User: The target is a bacterial DUF1456 domain-containing protein, and the stretch used here may be one domain of a longer chain.
Target sequence: MKTNDILYKTSKALGLSEAEILEAYTLEGYEMDPKHLEALLKKRVDKDFVLCSYEELGMFLDGLVTLKRGPSPKKPGDDEAVELTNNLILKKLRIALELKEPETEIIFGLGDVTLSKQELKSLFRKEGHKNFKTCSDELLIAFLDGLDEFYYTGEEV
The binder is a nanobody, numbered sequentially along the chain rather than by an antibody scheme.
Starting nanobody: QVQLVESGGGLVQAGGSLRLSCAVSGRTVSFYFIGWFRQAPGKEREFVATIRYKDGRTLYADSVKGRFTISRDTAKNMVFLQMNSLKIEDTALYYCAVLVPSEDSNGRIKSFEFYWGQGTQVTVSS

Predicted complex (target, then binder):
Amino acid sequence: MKTNDILYKTSKALGLSEAEILEAYTLEGYEMDPKHLEALLKKRVDKDFVLCSYEELGMFLDGLVTLKRGPSPKKPGDDEAVELTNNLILKKLRIALELKEPETEIIFGLGDVTLSKQELKSLFRKEGHKNFKTCSDELLIAFLDGLDEFYYTGEEV
Amino acid sequence: QVQLVESGGGLVQAGGSLRLSCAVSGRTVSFYFIGWFRQAPGKEREFVATIRYKDGRTLYADSVKGRFTISRDTAKNMVFLQMNSLKIEDTALYYCAVLVPSEDSNGRIKSFEFYWGQGTQVTVSS
Repeated sequence: MKTNDILYKTSKALGLSEAEILEAYTLEGYEMDPKHLEALLKKRVDKDFVLCSYEELGMFLDGLVTLKRGPSPKKPGDDEAVELTNNLILKKLRIALELKEPETEIIFGLGDVTLSKQELKSLFRKEGHKNFKTCSDELLIAFLDGLDEFYYTGEEV
Repeated sequence: QVQLVESGGGLVQAGGSLRLSCAVSGRTVSFYFIGWFRQAPGKEREFVATIRYKDGRTLYADSVKGRFTISRDTAKNMVFLQMNSLKIEDTALYYCAVLVPSEDSNGRIKSFEFYWGQGTQVTVSS
């Protein structure tokens, strides 16, 4: 499912071990069971597959921010309680990985999507802004595929 | 650490061709994206083309696809931009740039940083 795919593709792109994924959850104050995590990372057709909740995905992304950037003064309640949208997923990834506009443009291009500078800026505006651009599932997947190419370290095939 | 020196800019008529070169020195550029950005007067710097230095994976801005070709010579640590079918809109200062990973204390990639050349002017006349 979508949430499981995002967890998997993000982890794969960044070369995260299961231990590092578990550390992200621990940094968010959640003791993720290693067997449960294995089930979240399984393919949908596997008998042991478990659907990743949006809460579990959100905690992973917030933990990833802390893992990559260290502790932050931003608290869970500083923003209004909001749905974990594709735009918010992009924003959390951009923050965690310190991606600037040129990097983000290249990442989308590596996922076979070209965005204008205005479209790119619009993806990161707050929902409700007049120029806000909704990130589709296809666009998010293209970003994650591009991220995998971007972090490619030159392993021989 | 990394030094980038561009050359090959100049004045050319629309429809003409130029070849830009970038000499890279300092640290090894394996595992880098290296490429070209451009800035026209009064505009923001924009992406043109990049090549993953180790394996040659290329990416082009839509505005230059089919007209520009990026290539590399790993023996000489050089990157090239062949610009064909030049248009007035291609007039800009062209920068060579390399994207360098920054690592944390555990050797994991933390972030990326661009290193920029000084630029070479391309002027396309009608």
What does the site look like?

Expert: It is mostly helical and mixes grease with charge. The target's L67, L97, I106, L110, F150 and Y151 offer nonpolar or aromatic surface, while E23, E98, E101, E103, E105 and E149 make much of the surroundings acidic, with K68, K117 and K121 as basic spots. A loop at T153 and G154 lies at one edge. In the starting nanobody, F33, L59, L99 and F112 cover the greasy part, and R52 and R57 both pair with the target's E149. Every structure and every verdict discussed here is a model's calculation, not a laboratory result. Each design is compared with the incumbent, the best one so far, which at first is the starting nanobody.

User: The first design is K110->W, in CDR3. What does K110 do, and how does tryptophan fare?

Expert: K110 makes only slight contact with the target's K68, L97 and E98. The swap is predicted to be neutral, so the incumbent keeps K110. W110 reaches L16, L64, L67, K68 and L97, and its backbone hydrogen-bonds to Y151, while neighbouring I109 loses its contact with Y151. That loss may offset some of the gain, but the contacts don't settle why so much new surface brings no benefit.

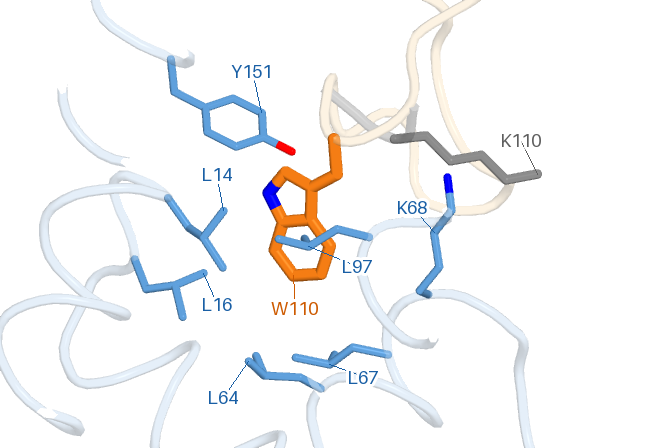
K110->W beside the target's L16, L67 and L97, with the old side chain in gray, the new one in orange and target residues in blue. Here and below, any dashes link polar atoms that lie close in one sampled model; only those that persist from model to model count as bonds in the text.

User: Next is F33->Y/S111->D, one swap in CDR1 and one in CDR3.

Expert: F33 lies against the target's L110 and F150, and S111 touches E98. Together the swaps leave the prediction about level, and neither is kept. Y33 holds the same two neighbours and adds a side-chain hydrogen bond to the backbone of E149. D111 forms a salt bridge with R69 but also sits near E98, another acid. Attraction and repulsion may roughly cancel there, though the pair can't be separated.

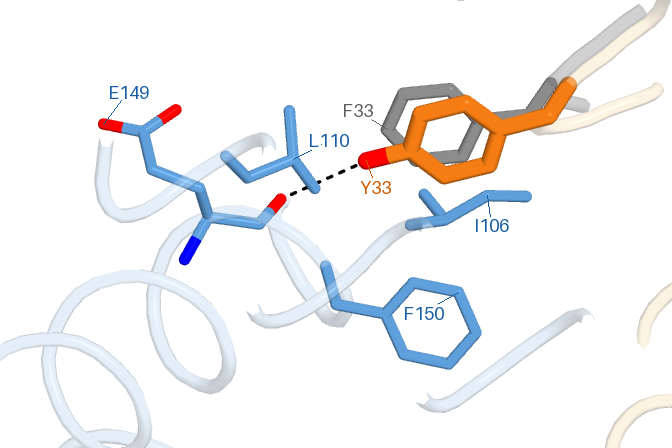
F33->Y beside the target's L110, E149 and F150.

User: What about K54->R in CDR2? It keeps the positive charge.

Expert: K54 uses its side chain to hydrogen-bond to the backbone of the target's G154. Arginine neither outperforms nor underperforms in silico, so lysine stays. R54 hydrogen-bonds to the backbone of T153 instead and rests against T153 and G154. The likely reason is that one long, basic side chain does much the same job as another at this loop.

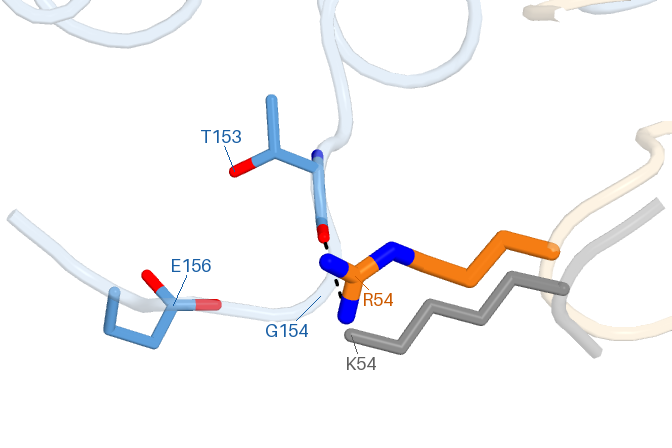
K54->R at the target's T153 and G154 loop.

User: Then L99->I, a change of shape in CDR3 with no change in polarity.

Expert: L99 sits against the target's F150. The modelled interaction is essentially unchanged, and the incumbent keeps leucine. I99 still meets F150, which suggests that either of these similarly sized, greasy side chains can fill the spot.

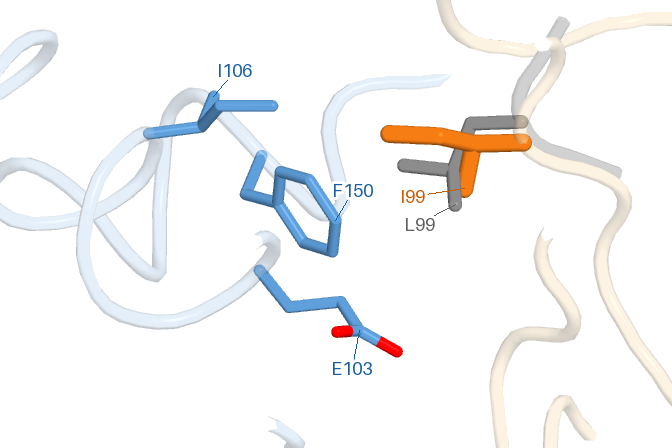
L99->I against the target's F150.

User: The next design combines I109->K/F114->M, both in CDR3.

Expert: I109 touches the target's Y151 and gives a backbone hydrogen bond to K68; F114 covers P102 and E103. This pair is predicted to be beneficial, and both swaps join the incumbent. K109 keeps the backbone bond but drops Y151, while M114 holds on to P102 and E103. Nearby, the binder's D104 gains a salt bridge with K68, and N106 a side-chain hydrogen bond to the backbone of L67. Those new polar links may help, but the credit can't be divided between the two swaps.

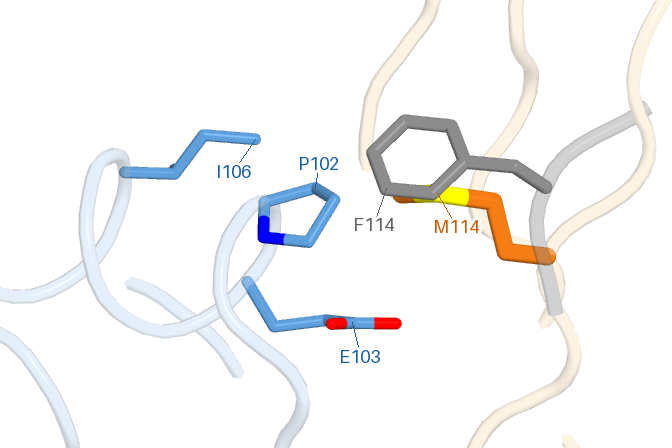
F114->M over the target's P102 and E103.

User: Now R108->Y, also in CDR3. Does the arginine's charge matter?

Expert: In the incumbent, R108 forms a salt bridge with the target's E23 and leans on L67. Replacing it is predicted to be neutral, and arginine remains. Y108 gives up the salt bridge but still touches L67, along with E20. Perhaps the tyrosine's contact surface makes up for the lost charge pair.

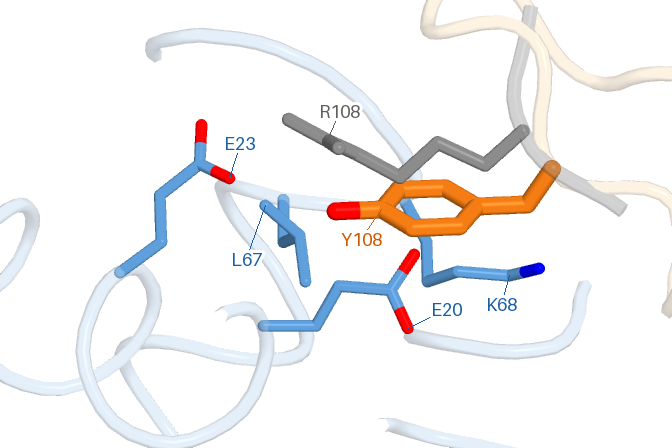
R108->Y near the target's E20, E23 and L67.

User: Next comes Y32->H/F112->L, joining CDR1 and CDR3.

Expert: Y32 touches the target's Y151 and T153, while F112 meets the target's L99 and E103 as well as F150. The double swap outperforms the incumbent in silico and replaces it. H32 now hydrogen-bonds through its side chain to the backbones of F150 and Y152, and L112 rests on F150 and Y151. K54 also bonds to the backbone of T153. The D104 and N106 links to K68 and L67 disappear, so they are evidently not essential to a good prediction. The histidine's polar contacts are a plausible source of the gain, but the leucine may contribute too.

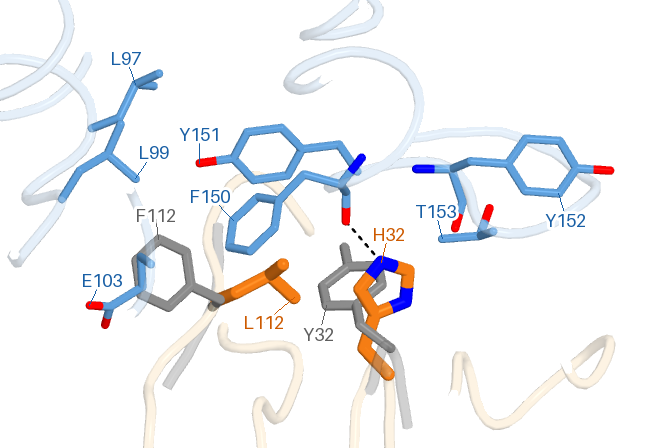
Y32->H/F112->L around the target's F150, Y151 and Y152.

User: F33 comes up again, this time alone: F33->W.

Expert: F33 still lies on the target's L110 and F150. With tryptophan the modelled interaction gets stronger, and W33 is carried forward. It keeps both neighbours and adds a side-chain hydrogen bond to the backbone of F150. Elsewhere, D62 gains a hydrogen bond to T114, and K54 loses its contact with G154. A larger aromatic side chain that can also make a polar bond is the likely advantage.

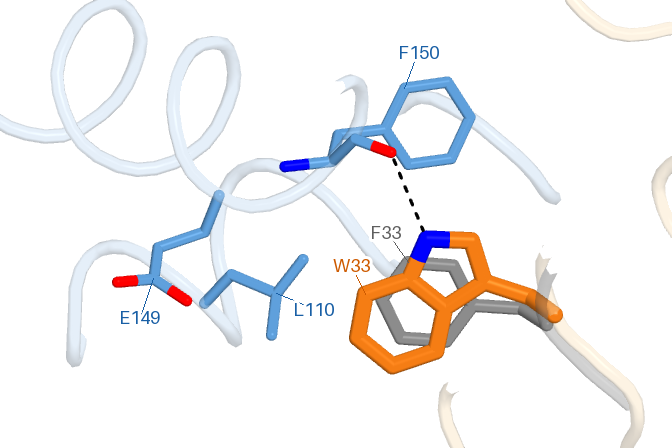
F33->W against the target's L110 and F150.

User: The next design is R57->D/S111->V, reversing a charge in CDR2 and adding a greasy side chain in CDR3.

Expert: R57 forms a salt bridge with the target's E149, whereas S111 only grazes L97 and Y151. The pair is predicted to be deleterious, and the incumbent stands. D57 places a negative charge near E149, and V111 makes the same slight contacts as the serine. Swapping attraction for repulsion at 57 is the likelier cause, though this design doesn't test it alone.

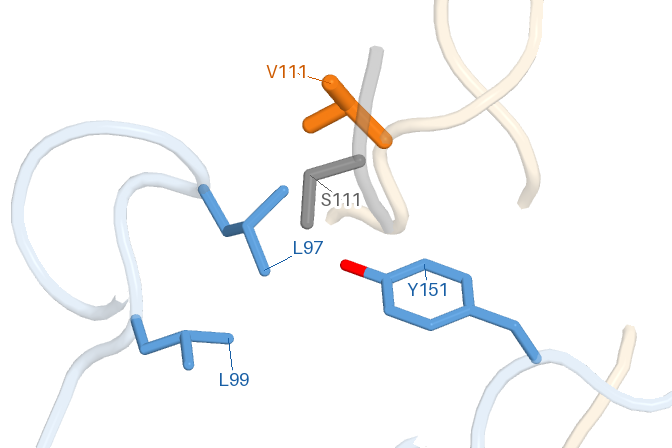
S111->V near the target's L97 and Y151.

User: What of R52->W/L99->R? One takes a charge away in CDR2, the other brings one into CDR3.

Expert: R52 pairs with the target's E149, bonds to that residue's backbone and touches Y152. L99 sits on F150. The combination is strongly deleterious by prediction, and neither swap is kept. The model can't place the altered nanobody on the site with any confidence, so there are no new contacts to interpret. Losing a charge pair and putting a charge against F150 could each do harm, and this design can't tell them apart.

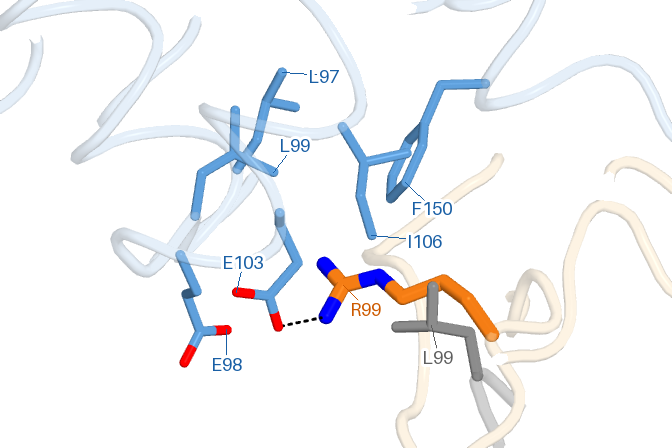
L99->R in the region of the target's E103 and F150.

User: Then L99->D on its own.

Expert: Here too, the leucine being replaced lies against the target's F150. The design falls far behind the incumbent in silico, so L99 stays. D99 loses F150 and ends up close to E103, an acid like itself, while the binder's W116 lets go of P102. A negative charge seems a poor fit for a greasy spot with an acid nearby. Isoleucine, which kept the contact with F150, was neutral here.

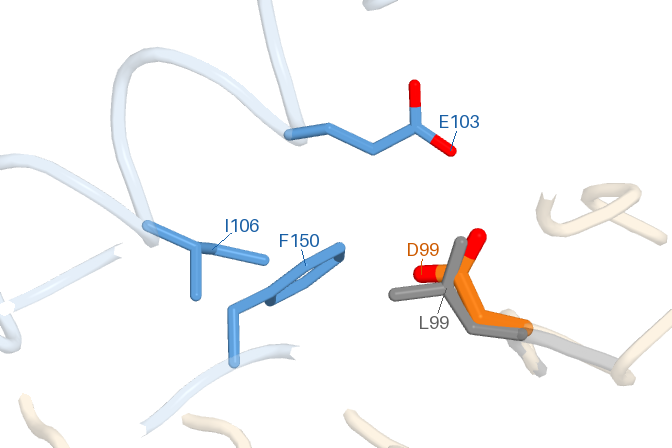
L99->D near the target's E103 and F150.

User: Next is H32->L/W33->L, which makes both CDR1 positions plain and greasy.

Expert: H32 hydrogen-bonds to the backbones of the target's F150 and Y152 and touches T153; W33 covers L110 and F150 and bonds to F150's backbone. With both gone, the modelled interaction gets much weaker, and the incumbent is unchanged. L32 has only slight contacts, and L33 keeps F150 but not L110. R57 gains a bond to the backbone of L110, T50 reaches I106, and R108 touches E20, yet none of this rescues the design. Leucine can't make the lost side-chain hydrogen bonds, which probably matters, but the harm can't be assigned to one position.

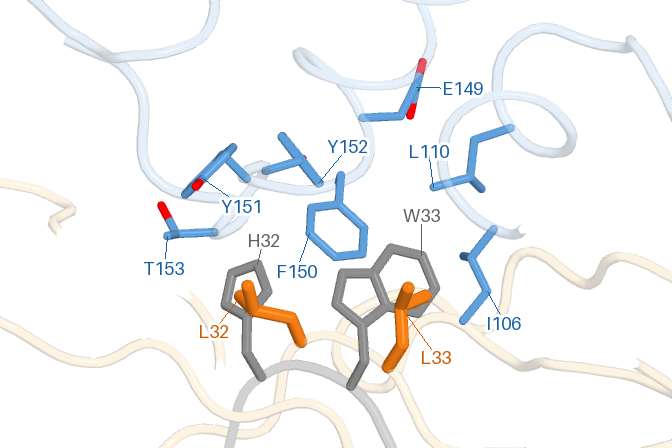
H32->L/W33->L beside the target's L110, F150 and Y152.

User: L59->H/K110->Y pairs a CDR2 swap with another aromatic at 110.

Expert: L59 nestles among the target's I106, G109 and L110, while K110 has slight contact with K68, E98 and Y151. The design is predicted to be far worse, and neither swap is adopted. H59 loses I106, though Y110 gains L14, L16, K68 and L97. K54 and D62 lose their hydrogen bonds to T153 and T114, and M114 loses P102. Suspicion falls on the more polar histidine, since an aromatic at 110 was harmless in the earlier tryptophan design, but that design had a different background.

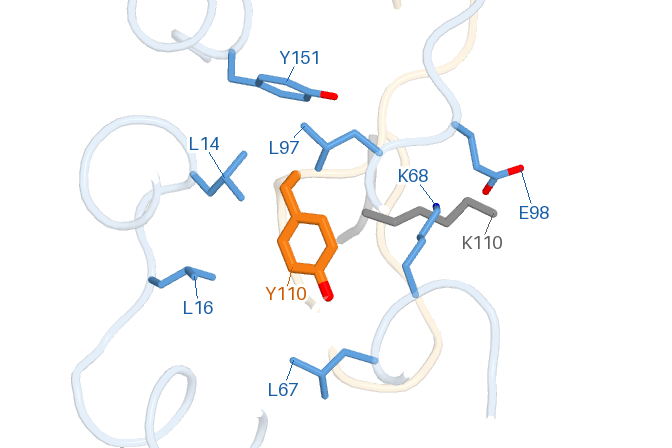
K110->Y among the target's L14, L16 and L97.

User: Position 111 returns with S111->L alone.

Expert: S111 only brushes the target's L97 and Y151. The swap makes no real difference to the prediction, and serine stays. L111 settles on L97, the D104 salt bridge with K68 returns, and S105 hydrogen-bonds to the backbone of L67. Why these additions bring no gain isn't clear from the contacts.

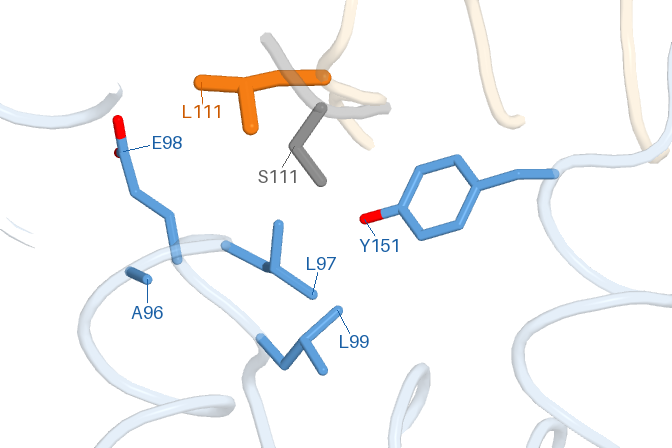
S111->L beside the target's L97.

User: And R108->N, a shorter, uncharged side chain?

Expert: R108 is again paired with the target's E23. Asparagine scarcely shifts the prediction, and the incumbent keeps arginine. N108 has only slight contact with L67 and K68. Since tyrosine was neutral too, the charge pair with E23 appears dispensable.

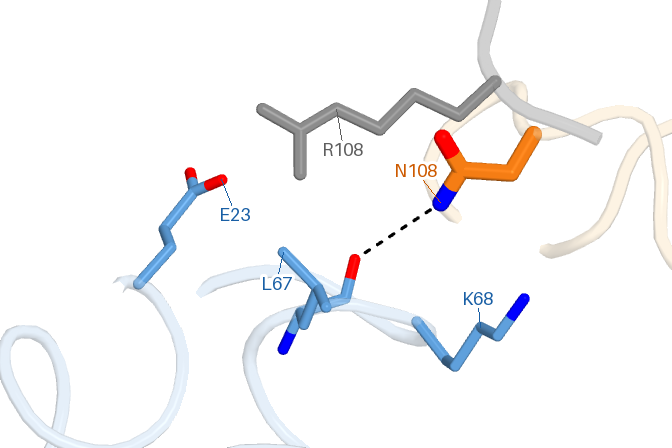
R108->N near the target's E23, L67 and K68.

User: L59->I now tests position 59 by itself, with the side chain still greasy.

Expert: L59 touches the target's I106, G109 and L110. Isoleucine underperforms badly in silico, and leucine is retained. I59 keeps G109 and L110 but loses I106, even as H32 gains contact with Y152. The two side chains are equally greasy and nearly equal in size, so the branching shape of isoleucine is the probable problem.

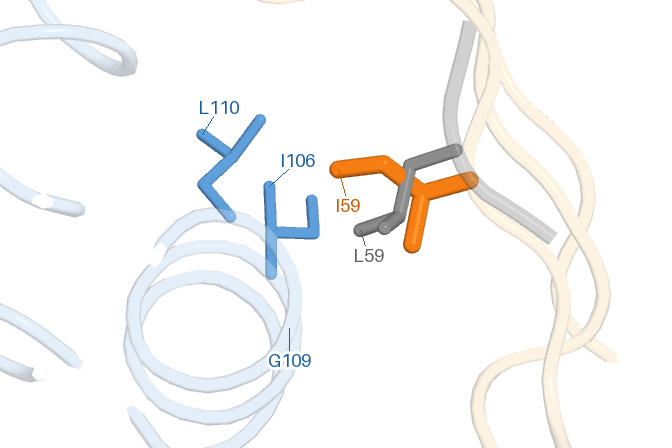
L59->I at the target's I106, G109 and L110.

User: Another for position 110: K110->N.

Expert: K110 still makes only slight contact with the target's K68, E98 and Y151. The outcome is neutral once more, and lysine stays. N110 hydrogen-bonds to K68 through both backbone and side chain, the D104 salt bridge with K68 reappears, and S105 forms a backbone bond to the same lysine. H32 loses T153. Extra polar links around K68 don't seem to be what limits this prediction.

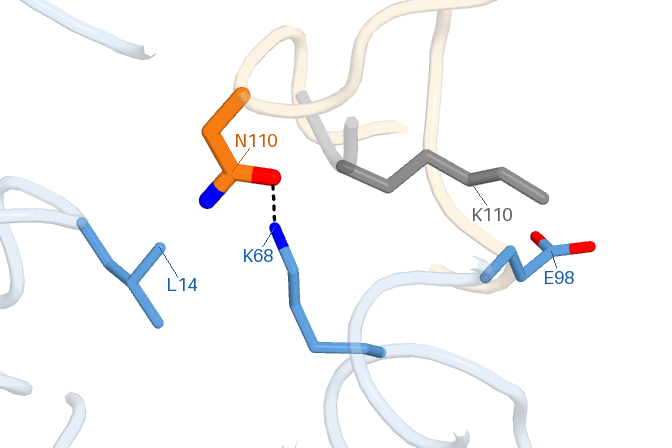
K110->N beside the target's K68.

User: And L59->V, a smaller greasy side chain?

Expert: The leucine has the same three neighbours as before: the target's I106, G109 and L110. Valine is predicted to be strongly deleterious, and the incumbent keeps L59. V59 holds G109 and L110 but not I106; H32 also loses T153, and W116 loses P102. As with isoleucine, the likely fault is a branched side chain that doesn't reach I106.

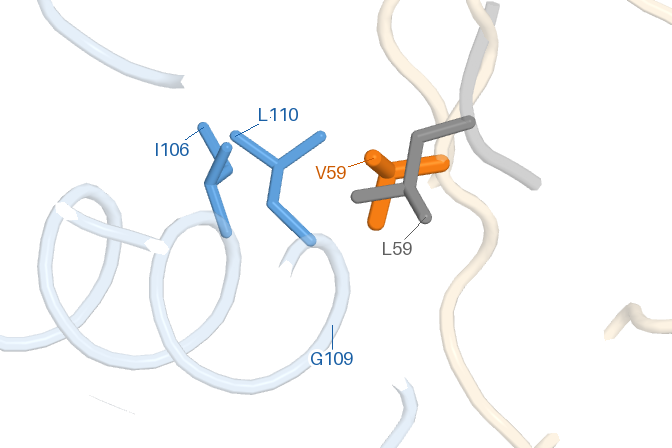
L59->V at the target's I106, G109 and L110.

User: Which design is best overall, and what does it carry?

Expert: It is the incumbent that emerged from F33->W, carrying Y32->H, F33->W, I109->K, F112->L and F114->M. It is predicted to be far better than the starting nanobody, with a confidently modelled interface, though whether it really binds is unknown.
Final nanobody: QVQLVESGGGLVQAGGSLRLSCAVSGRTVSFHWIGWFRQAPGKEREFVATIRYKDGRTLYADSVKGRFTISRDTAKNMVFLQMNSLKIEDTALYYCAVLVPSEDSNGRKKSLEMYWGQGTQVTVSS

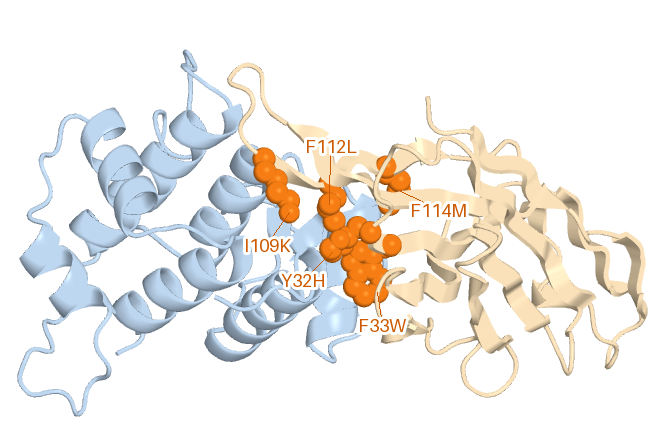
The whole final complex, with the target in pale blue, the nanobody in pale orange and the changed side chains as orange spheres.

User: What does this target want from a binder?

Expert: The predictions favor a greasy centre held in place by polar contacts around it. At 59, leucine is the clearest requirement: isoleucine and valine each fail alone, and both lose the target's I106. At 99, leucine or isoleucine suits F150, while aspartate is strongly disfavored and arginine is suspect. At 33, a large aromatic is favored over L110 and F150, with tryptophan ahead of phenylalanine. Histidine at 32 looks useful for its bonds to the backbones of F150 and Y152, but it was only ever changed alongside another residue.

Opposite the target's E149, keep the positive charges at 52 and 57; the evidence is suggestive, because both were tested only in pairs. A long basic side chain suits 54, near T153 and G154. Leucine at 112 and methionine at 114 belong to improved designs, as does lysine at 109, but none has been isolated.

Positions 108, 110 and 111 are tolerant, so new contacts there are a weak guide to improvement. Avoid acids near the target's E103 and E149, and avoid giving up the close fit around I106, L110 and F150 in exchange for extra contacts at the edge.